# Editing a minibinder against the CRISPR endoribonuclease Cas6/Csy4

The surface this binder covers is rich in arginine, with a pair of strands, a stretch of helix and some neighboring loops supplying most of the contacts. It belongs to the type I-F CRISPR-associated endoribonuclease Cas6/Csy4 from an unclassified Thioalkalivibrio.

Target sequence: MQPSHYISVHLRPVAGTSIWDLASAVVRQVHGHLQDAPGSVALALPGMKEGSPPHPGRVFQVFSDESLDLGAVMGRINGLRSMSDMLHVDRSIHAVPEGIEEWAAFTRFRVPNRGRRARDTDACFANRSRARAEAVAEAEQLPTIPWRTARDKGGSFGLSIRRMPAEPGVPLEQGALNGYGLSSAAHPFWLPVLRQGGEK

Starting binder: MRSAYARMLDIIDYLIENEGGLEGKRYDKAYDYVEERADKWFDYMEKKGIKKMSKKESDEAMEEEVKKYLEEWLEENR

Predicted starting complex, target first:
């Protein structure tokens, strides 16, 4: 899939509905589409903020090279009648402009579970404990979109998202998209960073 | 920049989800199996000088080794 076209979704919460509820609704519609058409669209969070506190942003973007896939996602989001005054989808599909200078990936971030790690030596344990502590600290700085259904067991969990800027001058090799339209830090899927002043 | 070990954890997550197609409890079990073995291998590779390898070389080596452990787990846990 070539990220040649996109739509924007504007999230405008009202009393009683959080930005996180709206973010979850958008990702669920993207996920629903991807069940039928794997790898067909990519999700971007151009306004997301890391830090204290993290924030998903008020604009989401969905990228594809197929207008049918973008149209289907638009239809799913517009079908959320209870959120019609809070989720505003672009009326038309936009072409990505030429001359994109910046690229970024939006990757699902997971903290490694606390399973049975090897505890064979103090040096091994210290090194692994440091890396895990770094991952925990990183996850706390990331927007985490609530992802809860009655079907999953255990407590609630979230979809933590990291924005990864591409290194300048390094050739971009496209990775795989997952069921959320995100990619992995190991094999990122690179999306164009669109000029901020060009957004409406 | 993420450490080599942190990138290995990213690789474990990628392979379990993307190549194994695992979620939930099976994801957790596979992750435990793979991480434990990858940790021992990483400790060995640190002594052999993984820090002297390029990022591309070390990522390729980590992915190859992690994939081996995942395939072992999948064979035993169909």
């Amino acid at each position: 899939m070539q990220p040649s076209h996109y739509i924007s979704v504007h999230l405008r919460p009202v009393a009683g509905t959080s930005i996180w509820d709206l973010a979850s609704a958008v990702v669920r519609q993207v996920h629903g589409h991807l069940q039928d058409a794997p790898g067909s669209v990519a999700l971007a969070l151009p306004g997301m903020k890391e830090g204290s506190p993290p924030h998903p942003g008020r604009v989401f973007q969905v990228f594809s090279d197929e207008s049918l896939d973008l149209g289907a996602v638009m239809g799913r989001i517009n079908g959320l009648r209870s959120m019609s005054d809070m989720l505003h989808v672009d009326r038309s599909i936009h072409a990505v402009p030429e001359g994109i200078e910046e690229w970024a990936a939006f990757t699902r971030f997971r903290v490694p579970n606390r399973g049975r790690r090897a505890r064979d030596t103090d040096a091994c344990f210290a090194n692994r404990s440091r890396a895990r502590a770094e991952a925990v600290a990183e996850a706390e700085q990331l927007p985490t979109i609530p992802w809860r259904t009655a079907r999953d067991k255990g407590g609630s969990f979230g979809l933590s998202i990291r924005r990864m800027p591409a290194e300048p001058g390094v050739p971009l090799e496209q990775g795989a998209l997952n069921g959320y339209g995100l990619s992995s830090a190991a094999h990122p899927f690179w999306l164009p960073v669109l000029r901020q002043g060009g957004e409406k | 920049m993420r450490s080599a070990y942190a990138r290995m954890l990213d690789i474990i997550d990628y392979l379990i989800e993307n190549e194994g197609g695992l979620e939930g409890k099976r994801y957790d079990k596979a992750y435990d199996y793979v991480e434990e073995r990858a940790d021992k291998w990483f400790d060995y590779m640190e002594k052999k000088g993984i820090k002297k390898m390029s990022k591309k070389e070390s990522d390729e080596a980590m992915e190859e080794e992690v994939k081996k452990y995942l395939e072992e787990w999948l064979e035993e846990n169909r």

Every structure and outcome here is computational, coming from a prediction model and not from an assay. The binder has three helices and 78 residues, so any higher residue number belongs to the target. Each variant adds one edit to the reference, the best design so far, and is compared with it.

## R2Y

If the binder takes on R2Y, its predicted engagement with the target is severely impaired. R2, in the binder's opening loop, forms a salt bridge with E138 and rests against R162 despite their like charges. With tyrosine, the model cannot place the binder reliably. Losing the charge that pairs with E138 is a plausible cause.

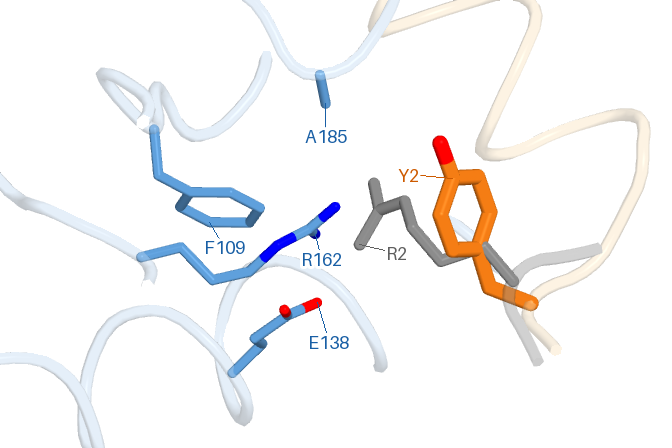
R2Y laid onto the earlier design's pose near F109, E138, R162 and A185, with the old side chain gray, the new one orange and target residues blue. Each close-up shows one of several predicted models, with close polar atoms joined by dashes; the text goes by what most predictions agree on, which may be fewer bonds.

## D43V

D43V is likely beneficial for binding. The aspartate on helix 2 only grazes C124, whereas valine settles against both A123 and C124. A small hydrophobic side chain probably suits this nonpolar patch better than a carboxylate does. Elsewhere, D32 gains a salt bridge with R117, and Y31 loses its packing on P112. This variant becomes the reference.

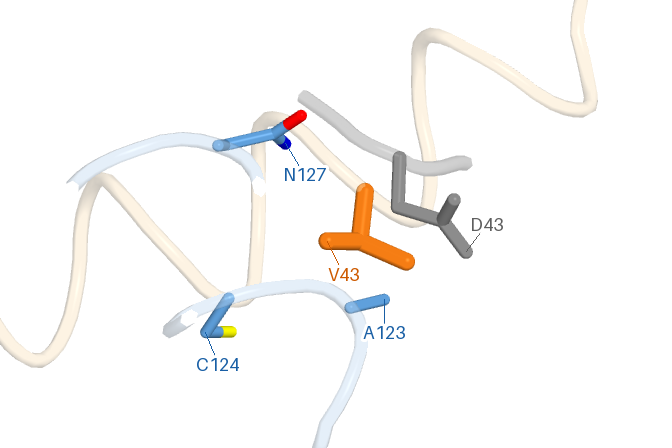
D43V beside A123, C124 and N127.

## Y31S

For Y31S, the predicted verdict is strongly favorable. The helix 2 tyrosine has no stable contact in the reference, and serine merely brushes N113. Its neighbors rearrange: D32 switches from R117 to R116, while E35 leaves R117 to hydrogen-bond with N113 and pack against R128. D13 also loses its salt bridge with R110. Removing an awkward ring may let the helix sit better. The edit is carried forward.

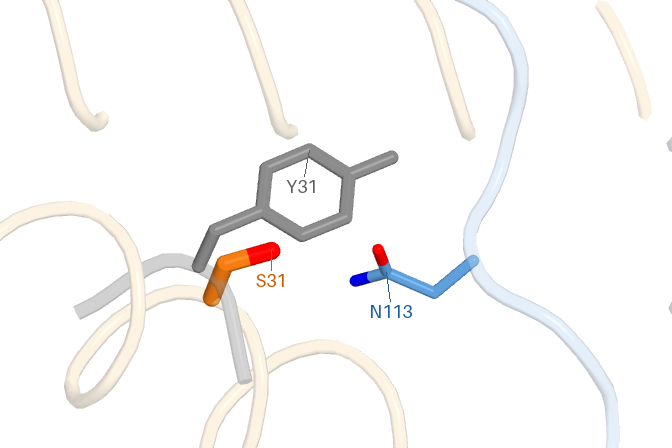
Y31S near N113.

## E63D

With E63D, binding is expected to be much weaker. E63 reaches from helix 3 to hydrogen-bond with H187, but aspartate, one carbon shorter, hardly reaches it. The salt bridges from E17 to R110 and from D32 to R116 also go. Since the charge is unchanged, length seems to be what matters.

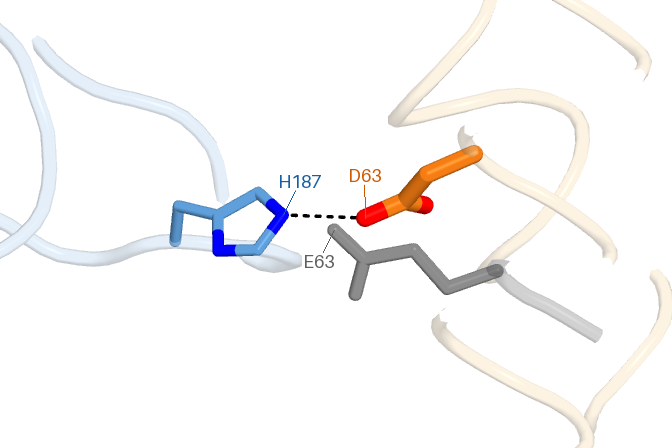
E63D beside H187.

## Y14L

Y14L is likely very detrimental to binding. The tyrosine on helix 1 lies against S184, A186 and H187 in a target loop, and the leucine variant has no dependable predicted placement. Hydrophobicity alone appears insufficient, as leucine lacks both the broad ring and the hydroxyl.

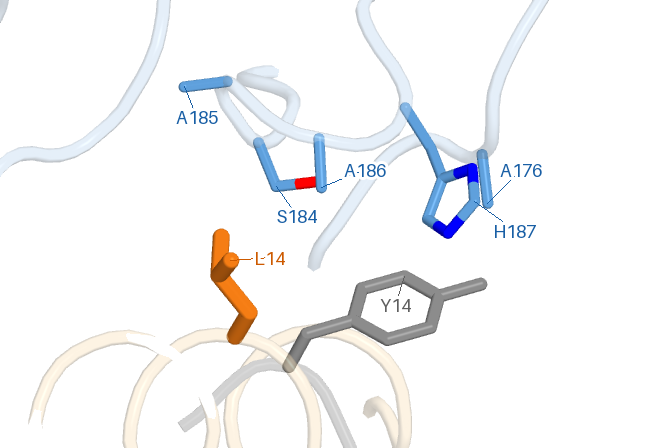
Y14L with A176, S184, A185, A186 and H187.

## G20L

The computed verdict on G20L is favorable. Neither residue makes lasting contact with the target from this spot at the end of helix 1. Nearby, however, Y14 gains packing on A176 and a hydrogen bond to its backbone, and E17 packs against R108, while D32 and E35 give up their links to R116, N113 and R128. The benefit looks indirect, perhaps from a steadier helix end. The reference now includes L20.

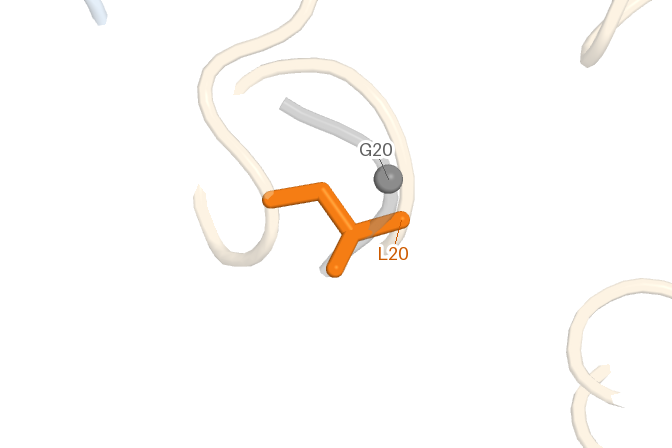
G20L, with no target residue close enough to be drawn.

## S31H

If the binder takes on S31H, its engagement will likely be preserved. Serine now only skims R117, and histidine finds no regular partner. Since this ring is tolerated, the earlier gain may owe more to removing tyrosine than to anything special about serine. The reference keeps S31.

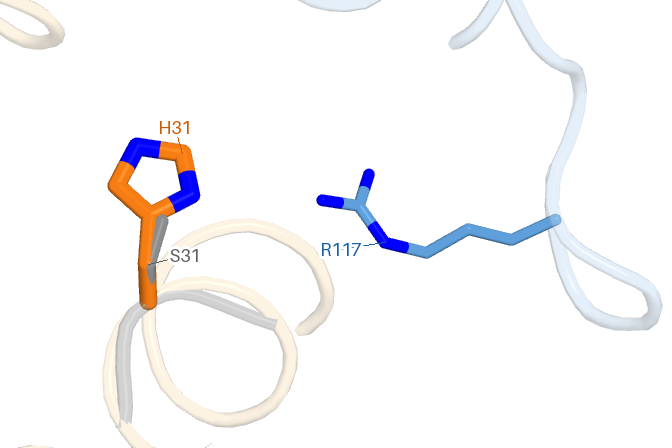
S31H near R117.

## E46N

E46N is likely neutral for binding. The helix 2 glutamate hydrogen-bonds to N127, and the shorter asparagine loses that contact. The bond apparently contributes little, perhaps because water can satisfy both partners. The edit is not kept.

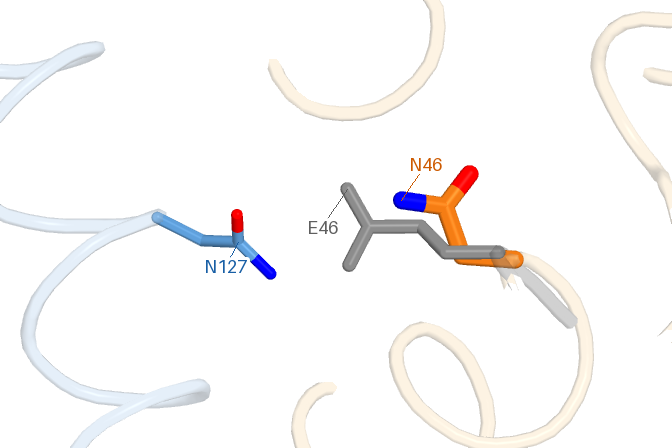
E46N near N127.

## N18D

For N18D, the prediction is strongly unfavorable. N18, on helix 1, hydrogen-bonds to the backbone of A176 and nestles against A176, L177 and N178. Aspartate stays against N178 but bonds to the S184 backbone instead, and the hydrogen bonds from Y14 to A176 and from E17 to N178 disappear. An amide can donate a hydrogen bond and a carboxylate cannot, which may explain the disruption.

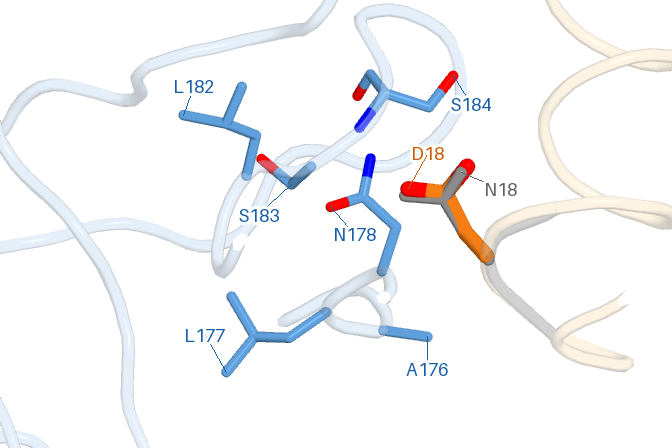
N18D among A176, L177, N178, L182, S183 and S184.

## Y14R

With Y14R, predicted engagement is impaired. Arginine still lies along S184, A186 and H187, but loses tyrosine's packing and backbone hydrogen bond at A176. E63 also lets go of H187. Together with the leucine result, this suggests the loop prefers tyrosine's particular shape and polar tip.

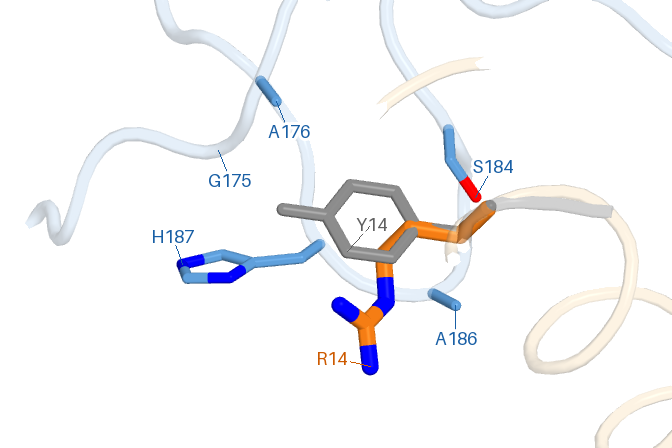
Y14R with G175, A176, S184, A186 and H187.

## D32E

D32E is expected to be neutral for binding. Both acids form a salt bridge from helix 2 to R117, and glutamate adds some packing against it. A flexible arginine can presumably accommodate either length. D32 stays.

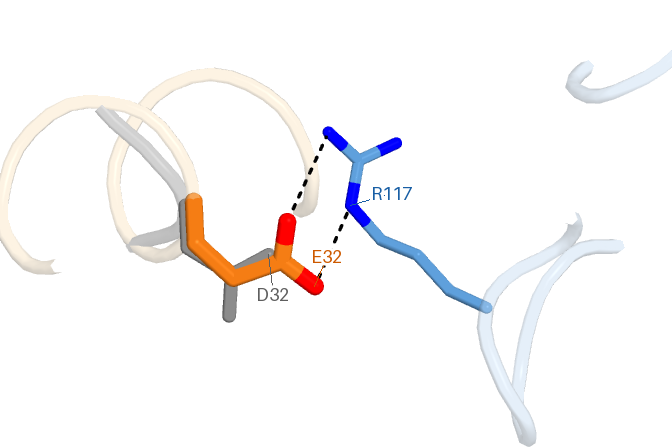
D32E beside R117.

## E17K

The modelled verdict on E17K is strongly unfavorable. From helix 1, E17 forms salt bridges with R108 and R110 on the target's strand and hydrogen-bonds to N178. Lysine loses these and puts a positive charge beside both arginines, where repulsion is the likely problem. Y14 also comes away from A176, and R2 from E138.

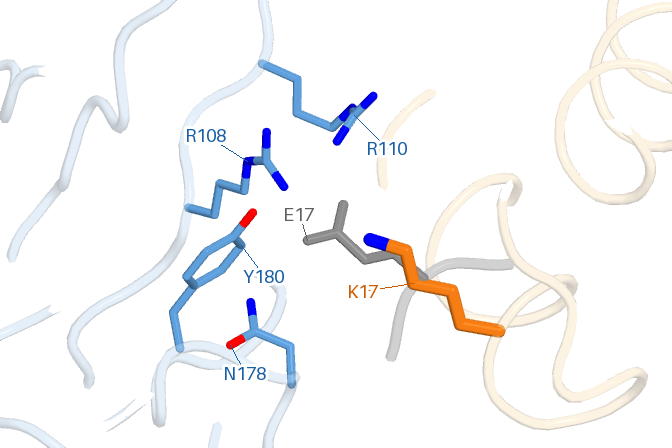
E17K with R108, R110, N178 and Y180.

## E36L

If the binder takes on E36L, its engagement will probably hold steady. The helix 2 glutamate leans on R117, while leucine makes only glancing contact with R119, and D32 picks up a salt bridge with R116. This position does not seem to need its charge. The reference is unchanged.

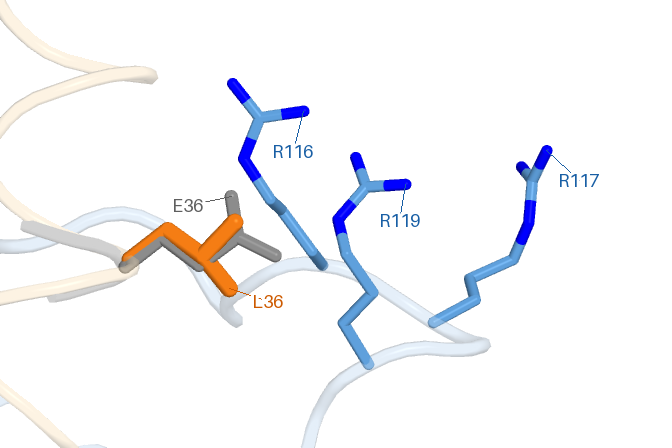
E36L near R116, R117 and R119.

## F42Y

F42Y likely makes little difference to binding. Either ring sits on helix 2 at the fringe of the interface, scarcely touching N127, and the added hydroxyl finds no target partner. F42 stays.

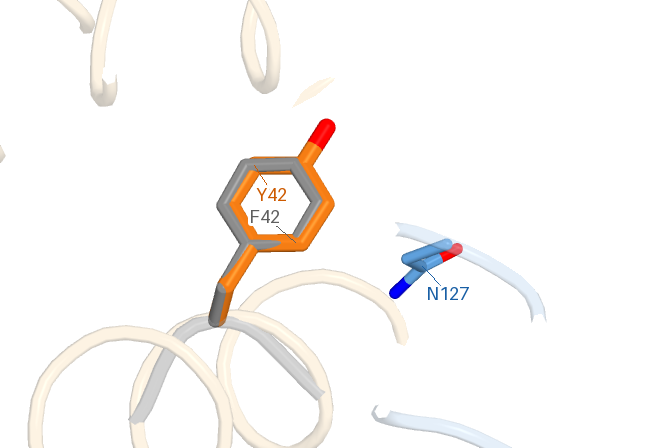
F42Y near N127.

## D39E

For D39E, the predicted verdict is neutral. Both acids bridge from helix 2 to R117 and R128, pack on C124 and sit near the like-charged D120. Preserving this pattern probably explains the tie, although K40 gains packing on C124 and E63 loses its packing on H187. The edit is not adopted.

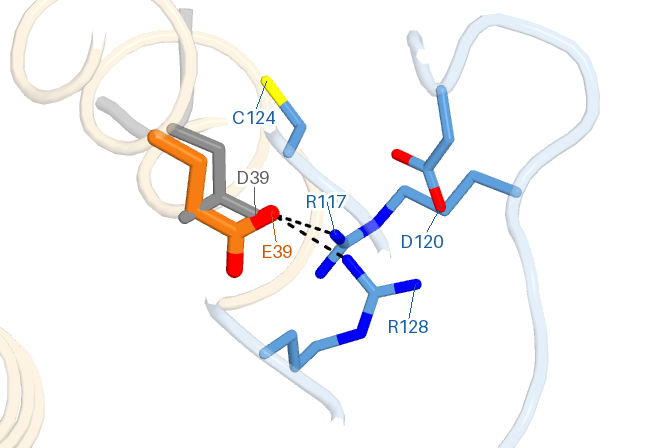
D39E among R117, D120, C124 and R128.

## E19L

With E19L, predicted engagement is preserved. Glutamate and leucine alike only brush A176 from helix 1, so the side chain's chemistry seems to matter little. Y14 loses its packing on A186 without evident cost. E19 remains.

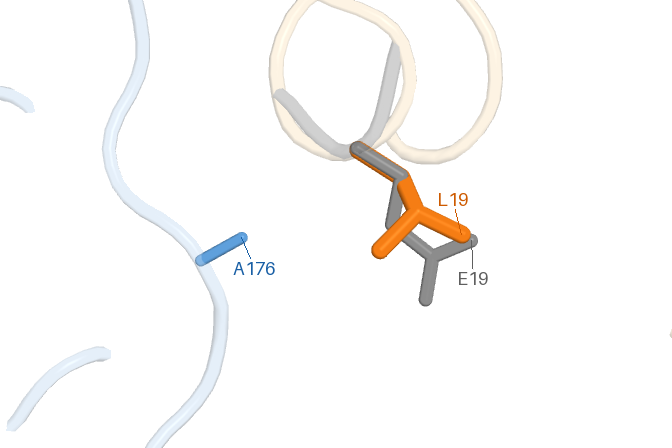
E19L near A176.

## Y27E

Y27E is likely highly detrimental to binding. The helix 2 tyrosine packs against R110 and hydrogen-bonds to it. Glutamate might seem a natural partner for arginine, yet it forms no lasting contact. E17 also loses packing on R108 and N178, and Y14 its bond to A176. The ring may brace R110 and so help organize the surrounding site.

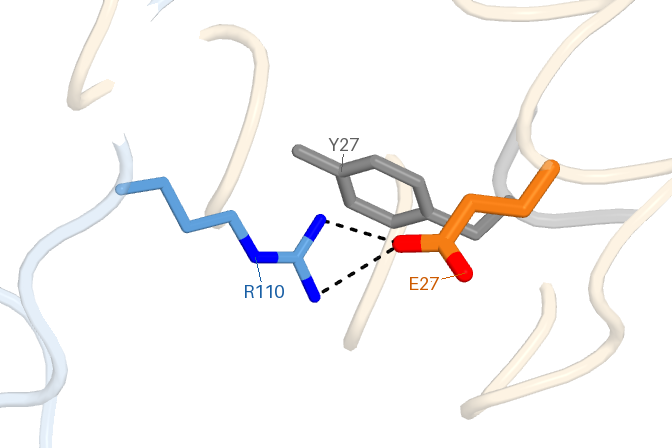
Y27E beside R110.

## E35R

The computed verdict on E35R is neutral. A salt bridge from helix 2 to R117 gives way to a positive charge near R128, while D32 and E36 lose their contacts with R117, and Y5 its packing on R128. These changes look costly and do not explain the tie, though the R117 loop may simply be adaptable. The edit is not kept.

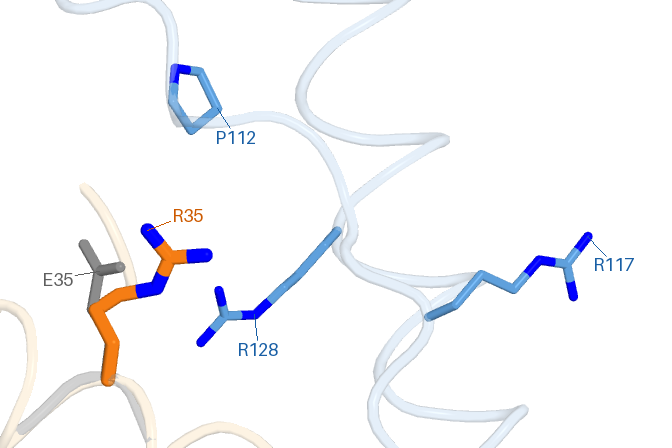
E35R with P112, R117 and R128.

## The final design

The best design overall is G20L + Y31S + D43V. It is predicted to bind far better than the start, with a confidently modelled interface.

Final binder: MRSAYARMLDIIDYLIENELGLEGKRYDKASDYVEERADKWFVYMEKKGIKKMSKKESDEAMEEEVKKYLEEWLEENR

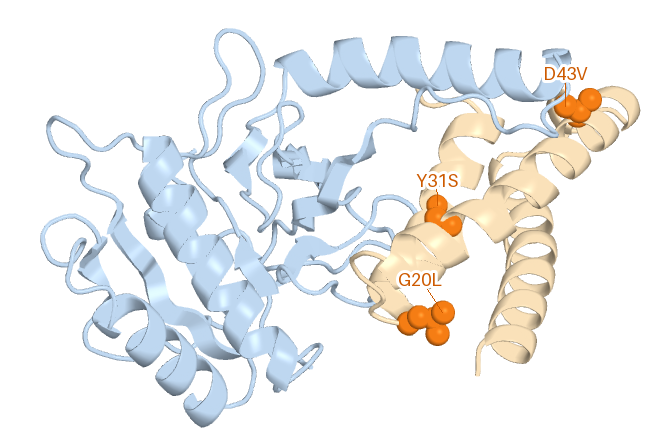
The final complex, with the target pale blue, the binder pale orange and the side chains that differ from the start as orange spheres.

## What this target wants

The predictions favor a precise fit at R108, R110 and the loops from A176 to H187. On the binder, that means an acid at 17 facing the arginines, a tyrosine at 27 against R110, a tyrosine at 14 spanning A176 to H187, an amide at 18 for the A176 backbone, and a glutamate at 63 long enough to reach H187. They also favor keeping R2 opposite E138.

Modelled binding improves with a small hydrophobic residue at 43 against A123 and C124, and with leucine in place of glycine at 20. Position 31 accepts serine or histidine, and either acid serves at 32 and 39. Positions 19, 35, 36, 42 and 46 tolerate the edits tried, while Y5 and L9 pack against the target but remain untested.

The predictions argue against a positive charge at 17, an acid at 18 or 27, a shorter acid at 63, tyrosine at 2 or 31, and leucine or arginine at 14. Even on this arginine-rich surface, they favor negative charge only where its reach and hydrogen bonding fit.